Side-chain swaps in a minibinder against a helix-turn-helix domain-containing protein

The target was a helix-turn-helix domain-containing protein, possibly a single domain of it.

Target sequence: MEIISISVKVFDTLAKRVEDIEEKAERLYRRQEDLGLKKWLDNQDVCEILDITKRTLQSYREKGLLPYSRIEHKIRYKQEDVQKLLQSSAHQSKKM

Starting binder, the first template: SGETLTRLLRVPGAPNVLLVIILEQLSETTARVTLRAFRKEDGRSSSGAATVDGIRSERELVAALREAAAELVRQGVMTEDDAAAFDRLLQ

Folding the sequences together gives this model.
Amino acid sequence: MEIISISVKVFDTLAKRVEDIEEKAERLYRRQEDLGLKKWLDNQDVCEILDITKRTLQSYREKGLLPYSRIEHKIRYKQEDVQKLLQSSAHQSKKM
Amino acid sequence: SGETLTRLLRVPGAPNVLLVIILEQLSETTARVTLRAFRKEDGRSSSGAATVDGIRSERELVAALREAAAELVRQGVMTEDDAAAFDRLLQ
Repeated sequence: MEIISISVKVFDTLAKRVEDIEEKAERLYRRQEDLGLKKWLDNQDVCEILDITKRTLQSYREKGLLPYSRIEHKIRYKQEDVQKLLQSSAHQSKKM
Repeated sequence: SGETLTRLLRVPGAPNVLLVIILEQLSETTARVTLRAFRKEDGRSSSGAATVDGIRSERELVAALREAAAELVRQGVMTEDDAAAFDRLLQ
């Protein structure tokens, strides 16, 4: 192909599709209200999602790397904050 | 070596499952997608993952996500109903 035009990276197109899937899920989830999963994650959830130990998760809390809240004397994390950290870890790995 | 995008999804119609889509750039023209599922029900939990390489288009991405969900059903992390609910998001 001798096209000289500016190419859109395949990744950018696919990333947009994934973002659209997530946005659709959030829109439809909100319509259905309270489908049983809380928007808050507990320590075990976060350790599994991030593939880290509870000690590492504690370090993340102490260093301010992952925001958290105490609800009824239990530590809870917002899904969106965990997602940001997952994305940041992938970018850090890329930069190495 | 390329870019990565990660998104957590709550799936309408699959209340016991949390999904993570991980999209990784392999080259300027190809990507890899990983679907991770976390199932929590009655104090029990399980998780699994399925990865598909060589994705070059939106159509291939959707097919890969369907294949990954089917694999997660075979692993027992998702049910057929969970996979059907996820499929509705892909349409």

All structures were predicted, and each effect was computed by comparing modelled interfaces rather than measured.

(1) The swap L23I changed a leucine in binder strand 2 that lay against target F11, L14 and A15. The variant was predicted to bind about equally well, and the template was kept. Isoleucine retained target F11 and L14 and exchanged A15 for V18, suggesting that this hydrophobic helix face accepted either aliphatic shape.

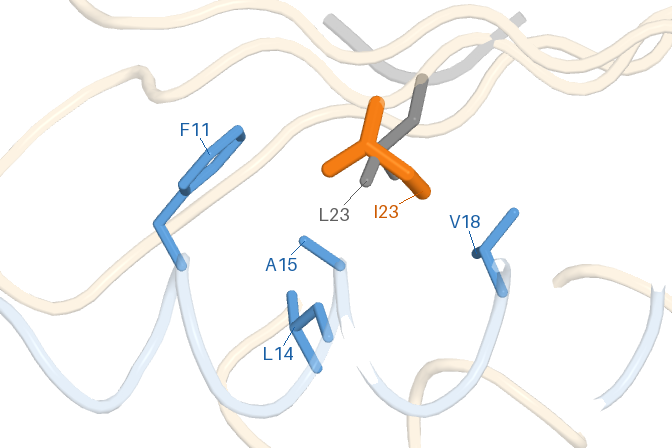
L23I, with the old side chain in gray, the new one in orange and target F11, L14, A15 and V18 in blue. Dashes in these pictures mark polar contacts in a single prediction; the text follows the consensus of the predictions, so the two can differ.

(2) Q25L replaced a strand 2 glutamine that rested on target F11. Predicted affinity turned out essentially unchanged, and the swap was not adopted. Leucine met the same aromatic ring, so greater hydrophobicity at this spot apparently added little.

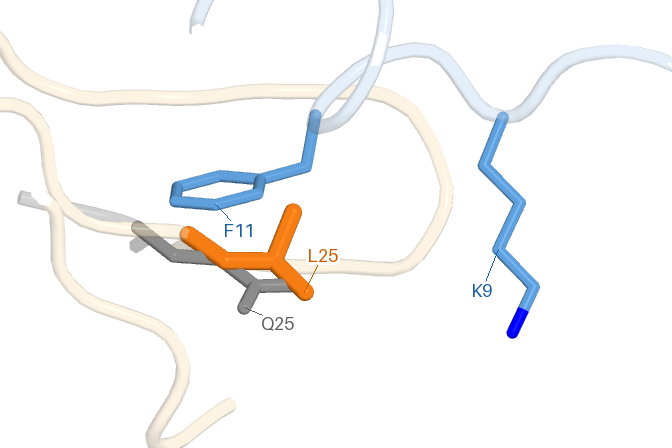
Q25L beside target K9 and F11.

(3) This design combined T6E and L23F. In strand 1, T6 had touched target L86 and made a backbone hydrogen bond to Q87, while binder L23 had covered target F11, L14 and A15. Modelled binding dropped, and neither swap was retained. The glutamate only grazed target L86 and Q87, and binder T4 lost its backbone bond to Q87, whereas the phenylalanine kept the leucine's partners and added target V18. A charge beside hydrophobic L86 may have loosened the strand, but the bulkier ring could also have been responsible.

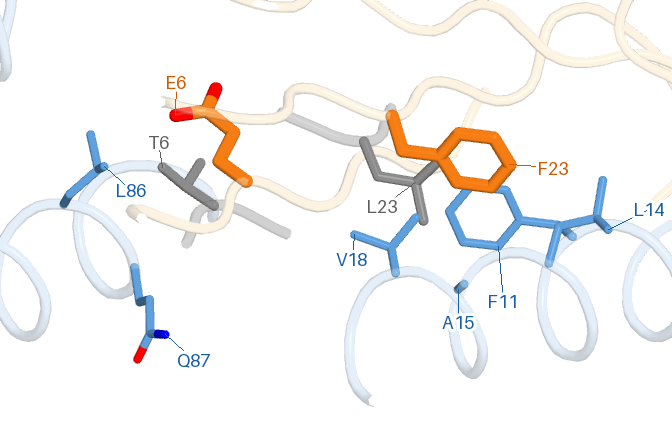
L23F and T6E with target F11, L14, A15, V18, L86 and Q87.

(4) L23K put lysine in place of the leucine facing target F11, L14 and A15. With this swap, the binder was predicted to hold the target far less firmly, and the template stood. The complex could not be placed reliably, leaving the new contacts unknown. The likely cause was the cost of burying a charge in a nonpolar patch.

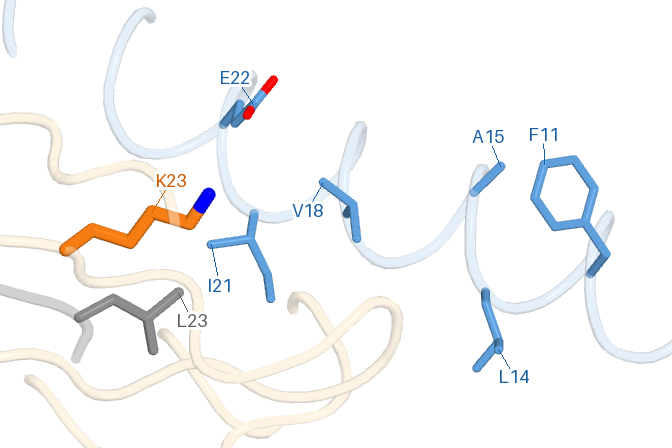
L23K with target F11, L14, A15, V18, I21 and E22.

(5) G2I altered a glycine in the N-terminal loop that only brushed target K94. The variant was expected to bind about as well as the template, which was kept. Isoleucine found no lasting partner, so its added hydrophobic surface probably went unused.

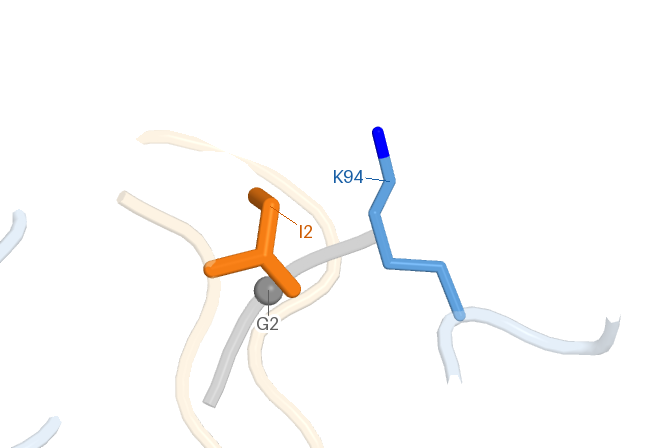
G2I and target K94.

(6) L90F changed a helix 2 leucine that leaned on target I21 and formed a backbone hydrogen bond to R17. Computed affinity came out about the same, and leucine stayed. Phenylalanine preserved both interactions, and binder L89 gained contact with target I21. Either hydrophobic side chain seemed sufficient at position 90.

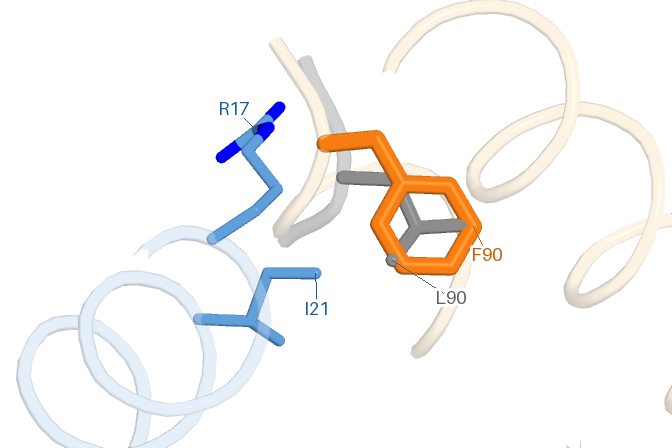
L90F beside target R17 and I21.

(7) T4I was paired with L18V. T4, in strand 1, had made backbone hydrogen bonds to target Q87 and H91, and L18, in strand 2, had skimmed target L41, I49 and Q79. Predicted binding stayed level, leaving the template unchanged. Isoleucine kept the bond to Q87 and lay against H91, while valine remained at the fringe of L41 and I49. The backbone bond to Q87 apparently did not need threonine.

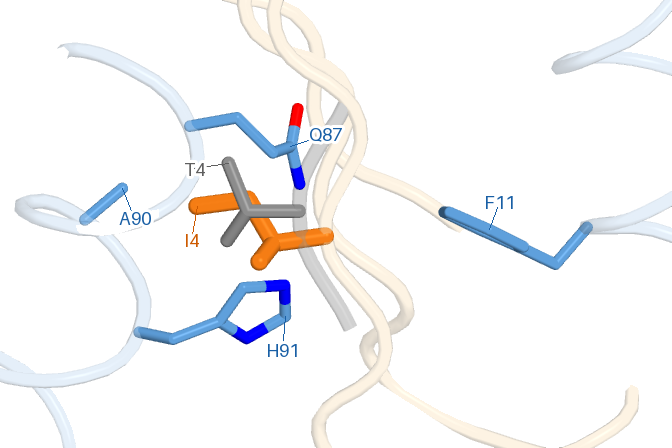
T4I with target F11, Q87, A90 and H91.

(8) S1Y replaced the binder's first residue, which had no persistent contact with the target. In the model, the binder held the target about as firmly, and the swap was set aside. Tyrosine was similarly unengaged, probably because this terminus lay outside the interface.

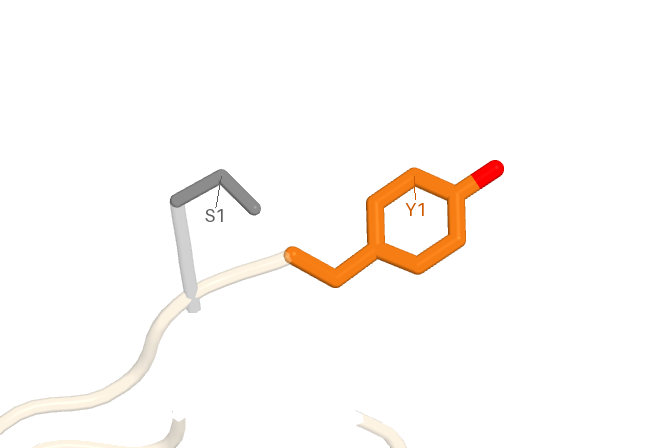
S1Y, with the old binder laid onto the new pose and no target residue close enough to be drawn.

(9) L9Y changed a strand 1 leucine that sat against target I21 and E22. The variant was predicted to bind about equally well and was not carried forward. Tyrosine kept I21 but lost E22, while binder V11 gained a backbone hydrogen bond to target Y29. The loss and gain may have offset each other.

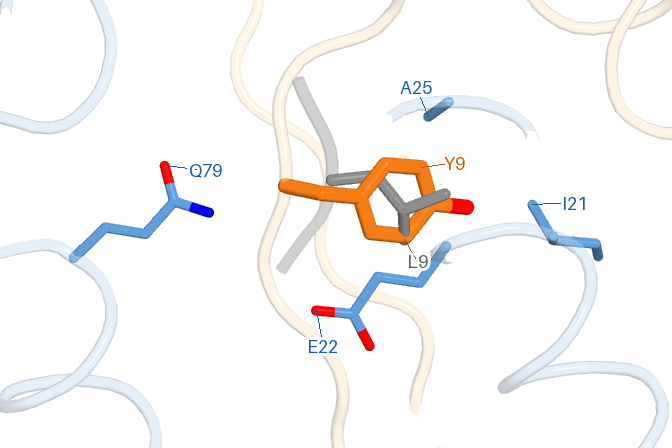
L9Y among target I21, E22, A25 and Q79.

(10) E3V and E28L removed two loop glutamates. E3 had touched target F11 near the like-charged D12, and E28 had grazed target V10. Modelled affinity proved essentially unchanged, so the template remained. Valine kept F11, and leucine reached target S7. Other gains included a hydrogen bond from binder R7 to target Q87. The contacts did not explain why these additions and the removal of a possible repulsion brought no benefit.

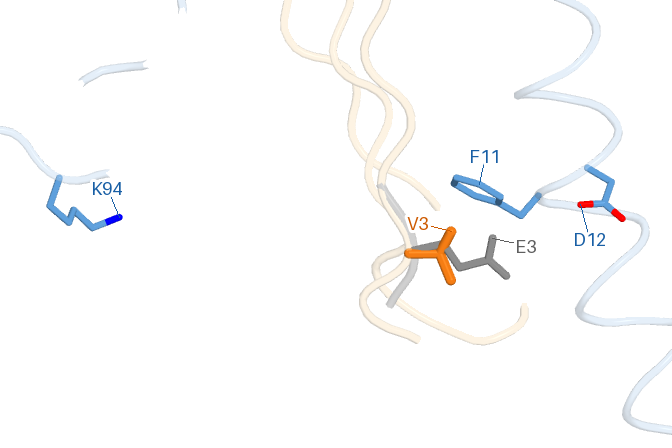
E3V with target F11, D12 and K94.

(11) L61W enlarged a helix 1 residue that contacted target L14 and R17. Computed binding held level, and the swap was not adopted. Tryptophan additionally reached target V18 and I21. Target R17 gained a salt bridge with binder E58 but lost its hydrogen bond to the backbone of binder L90, a loss that may have cancelled the benefit of wider coverage.

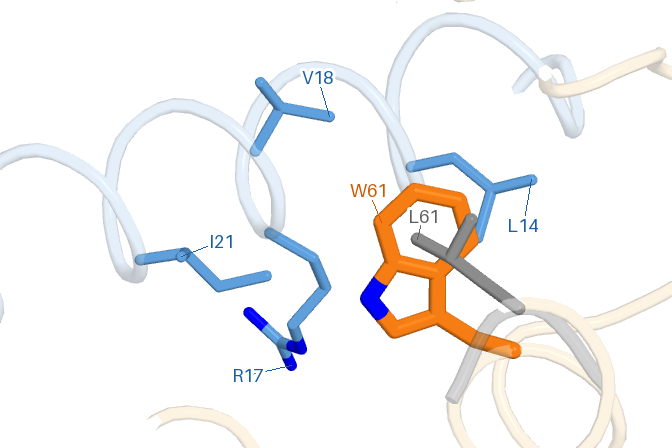
L61W with target L14, R17, V18 and I21.

(12) This design combined T6Y and L61G. T6 had touched target L86 and bonded through its backbone to Q87, while L61 had rested on target L14 and R17. The binder was predicted to hold the target more firmly, and the design became the template. Tyrosine kept the backbone bond and spread across target L86, Q87 and A90, whereas glycine scarcely reached L14. Elsewhere, binder L5 shifted from target V18 to F11, and binder E28 met target K9. A salt bridge from binder E58 to target R17 also formed, but it had appeared in designs that did not improve. An aromatic ring lying along the target helix was a plausible source of the gain, although neither swap was tested alone.

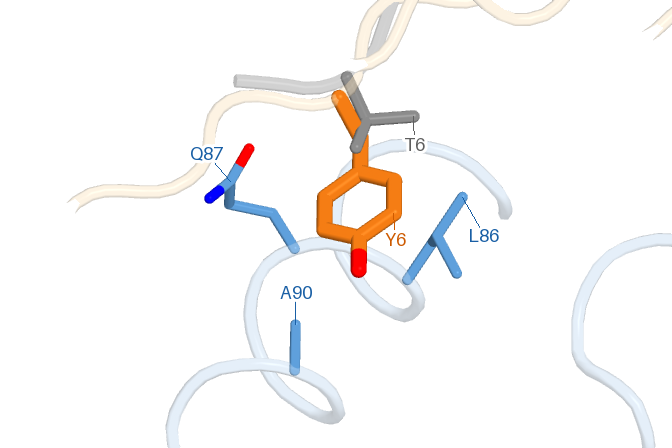
T6Y beside target L86, Q87 and A90.

(13) R56H replaced a loop arginine in marginal contact with target V10. The variant was expected to bind about equally well, and arginine was retained. Histidine was just as peripheral, suggesting that neither side chain contributed much to the interface.

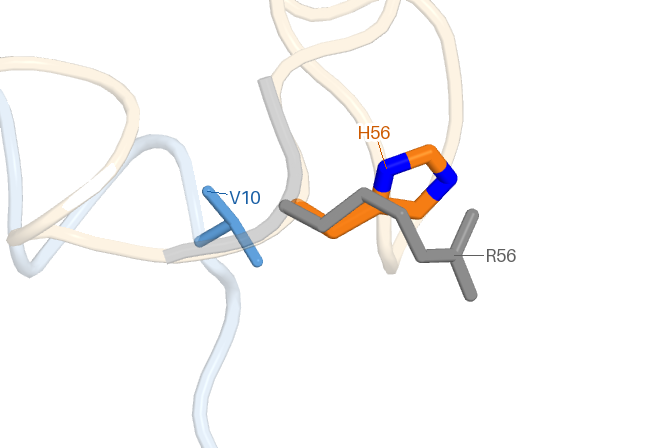
R56H and target V10.

(14) S45R changed a strand 4 serine that hydrogen-bonded to target Q44. Predicted affinity turned out higher, and the swap joined T6Y and L61G in the template. Arginine lay along Q44 and formed salt bridges with target D42 and D45. Its length and positive charge probably let it engage an acidic patch to which the short, neutral serine offered little.

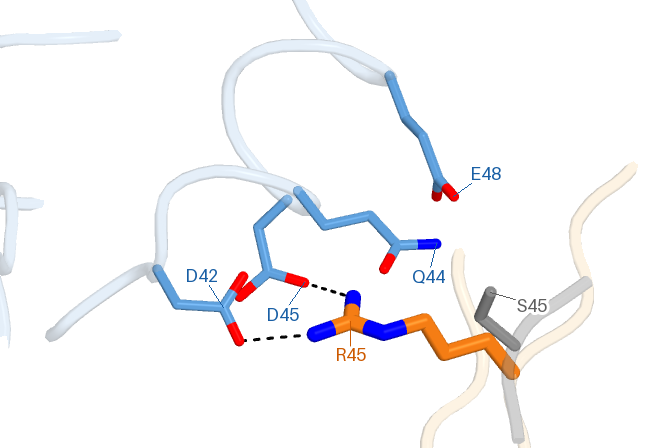
S45R with target D42, Q44, D45 and E48.

(15) L18R replaced the strand 2 leucine that lightly contacted target L41, I49 and Q79. Modelled binding fell, and the template was kept. Arginine pressed against L41 without forming a salt bridge. Binder R7 switched its salt bridge from target E22 to E19, binder L9 left E22, and binder R10 lost a hydrogen bond to the backbone of target K38. Since valine had been tolerated in design 7, a long, charged side chain probably suited this partly hydrophobic site poorly and disturbed the contacts around strand 1.

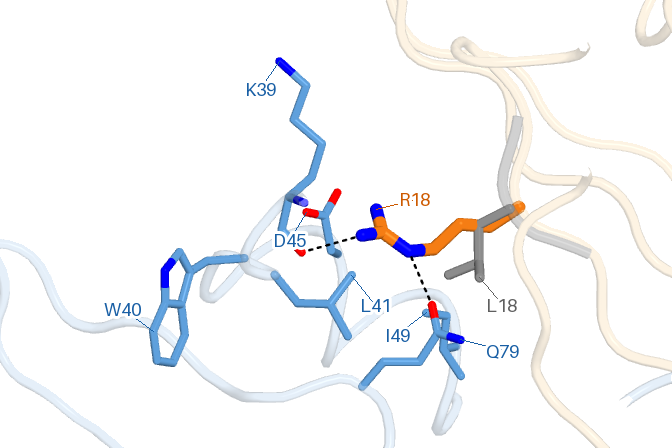
L18R with target K39, W40, L41, D45, I49 and Q79.

(16) V20L lengthened a strand 2 residue that had no consistent target contact. With this swap, the binder was computed to hold the target more firmly, and the design became the template. Leucine reached target L86, and binder L8 gained contact with target I49. The extra carbon likely closed a gap between hydrophobic surfaces, at a target residue already contacted by binder Y6.

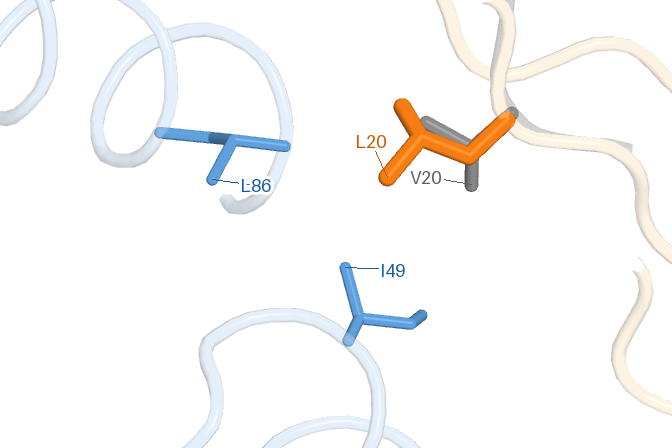
V20L with target I49 and L86.

(17) L89F changed a helix 2 leucine nestled against target I21, K24 and A25. The variant was predicted to bind worse and was not kept. Phenylalanine retained K24 and A25 but traded I21 for target L28. Binder P12 lost contact with target A25, and hydrogen bonds disappeared between binder R10 and target Q79 and between the backbone of binder R88 and target K24. The ring may have been too bulky to fit without displacing its neighbours.

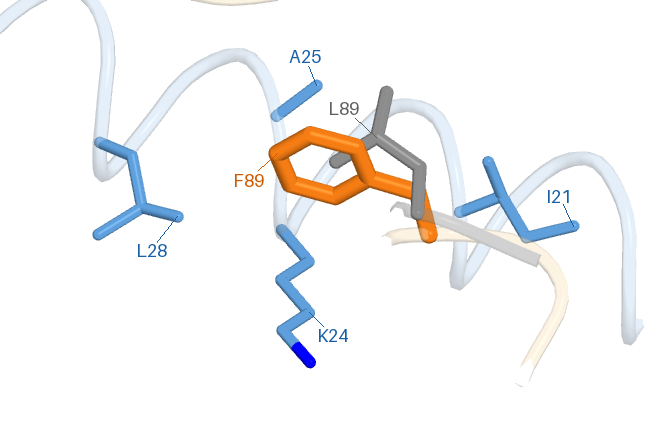
L89F with target I21, K24, A25 and L28.

The best design overall was design 16, which carried T6Y, V20L, S45R and L61G. It was predicted to bind far better than the starting binder, and its interface was modelled with confidence.

Final sequence: SGETLYRLLRVPGAPNVLLLIILEQLSETTARVTLRAFRKEDGRRSSGAATVDGIRSEREGVAALREAAAELVRQGVMTEDDAAAFDRLLQ

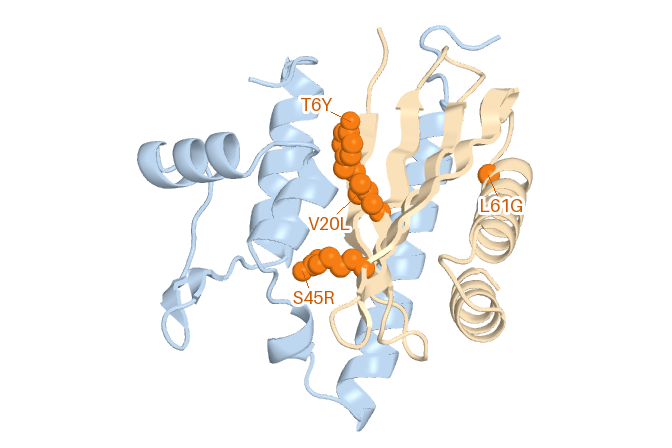
The whole final complex, with the target in pale blue, the binder in pale orange and the side chains that differ from the start as orange spheres.

Taken together, the predictions favored a binder that covered the target's hydrophobic helix faces and met its charges with opposite ones. Binder L5, I21 and L23 covered the patch formed by target F11, L14, A15 and V18, and position 23 accepted leucine or isoleucine. Further along, binder P12, L89 and L90 lined the target from I21 to Y29, with leucine preferred at 89 and either leucine or phenylalanine at 90. Strand 1 was anchored by backbone hydrogen bonds from T4, Y6 and L8 to target Q79, Q83 and Q87. Around target L86, the models favored leucine at binder position 20 and, as a pair, tyrosine at 6 with glycine at the distant position 61. Target D42 and D45 called for long, basic side chains, supplied by binder K40 and R45.

The predictions argued against lysine at binder position 23 above all, and also against arginine at 18, phenylalanine at 89, and glutamate at 6 combined with phenylalanine at 23. Swaps at the binder's N-terminus and in its peripheral loops made little computed difference.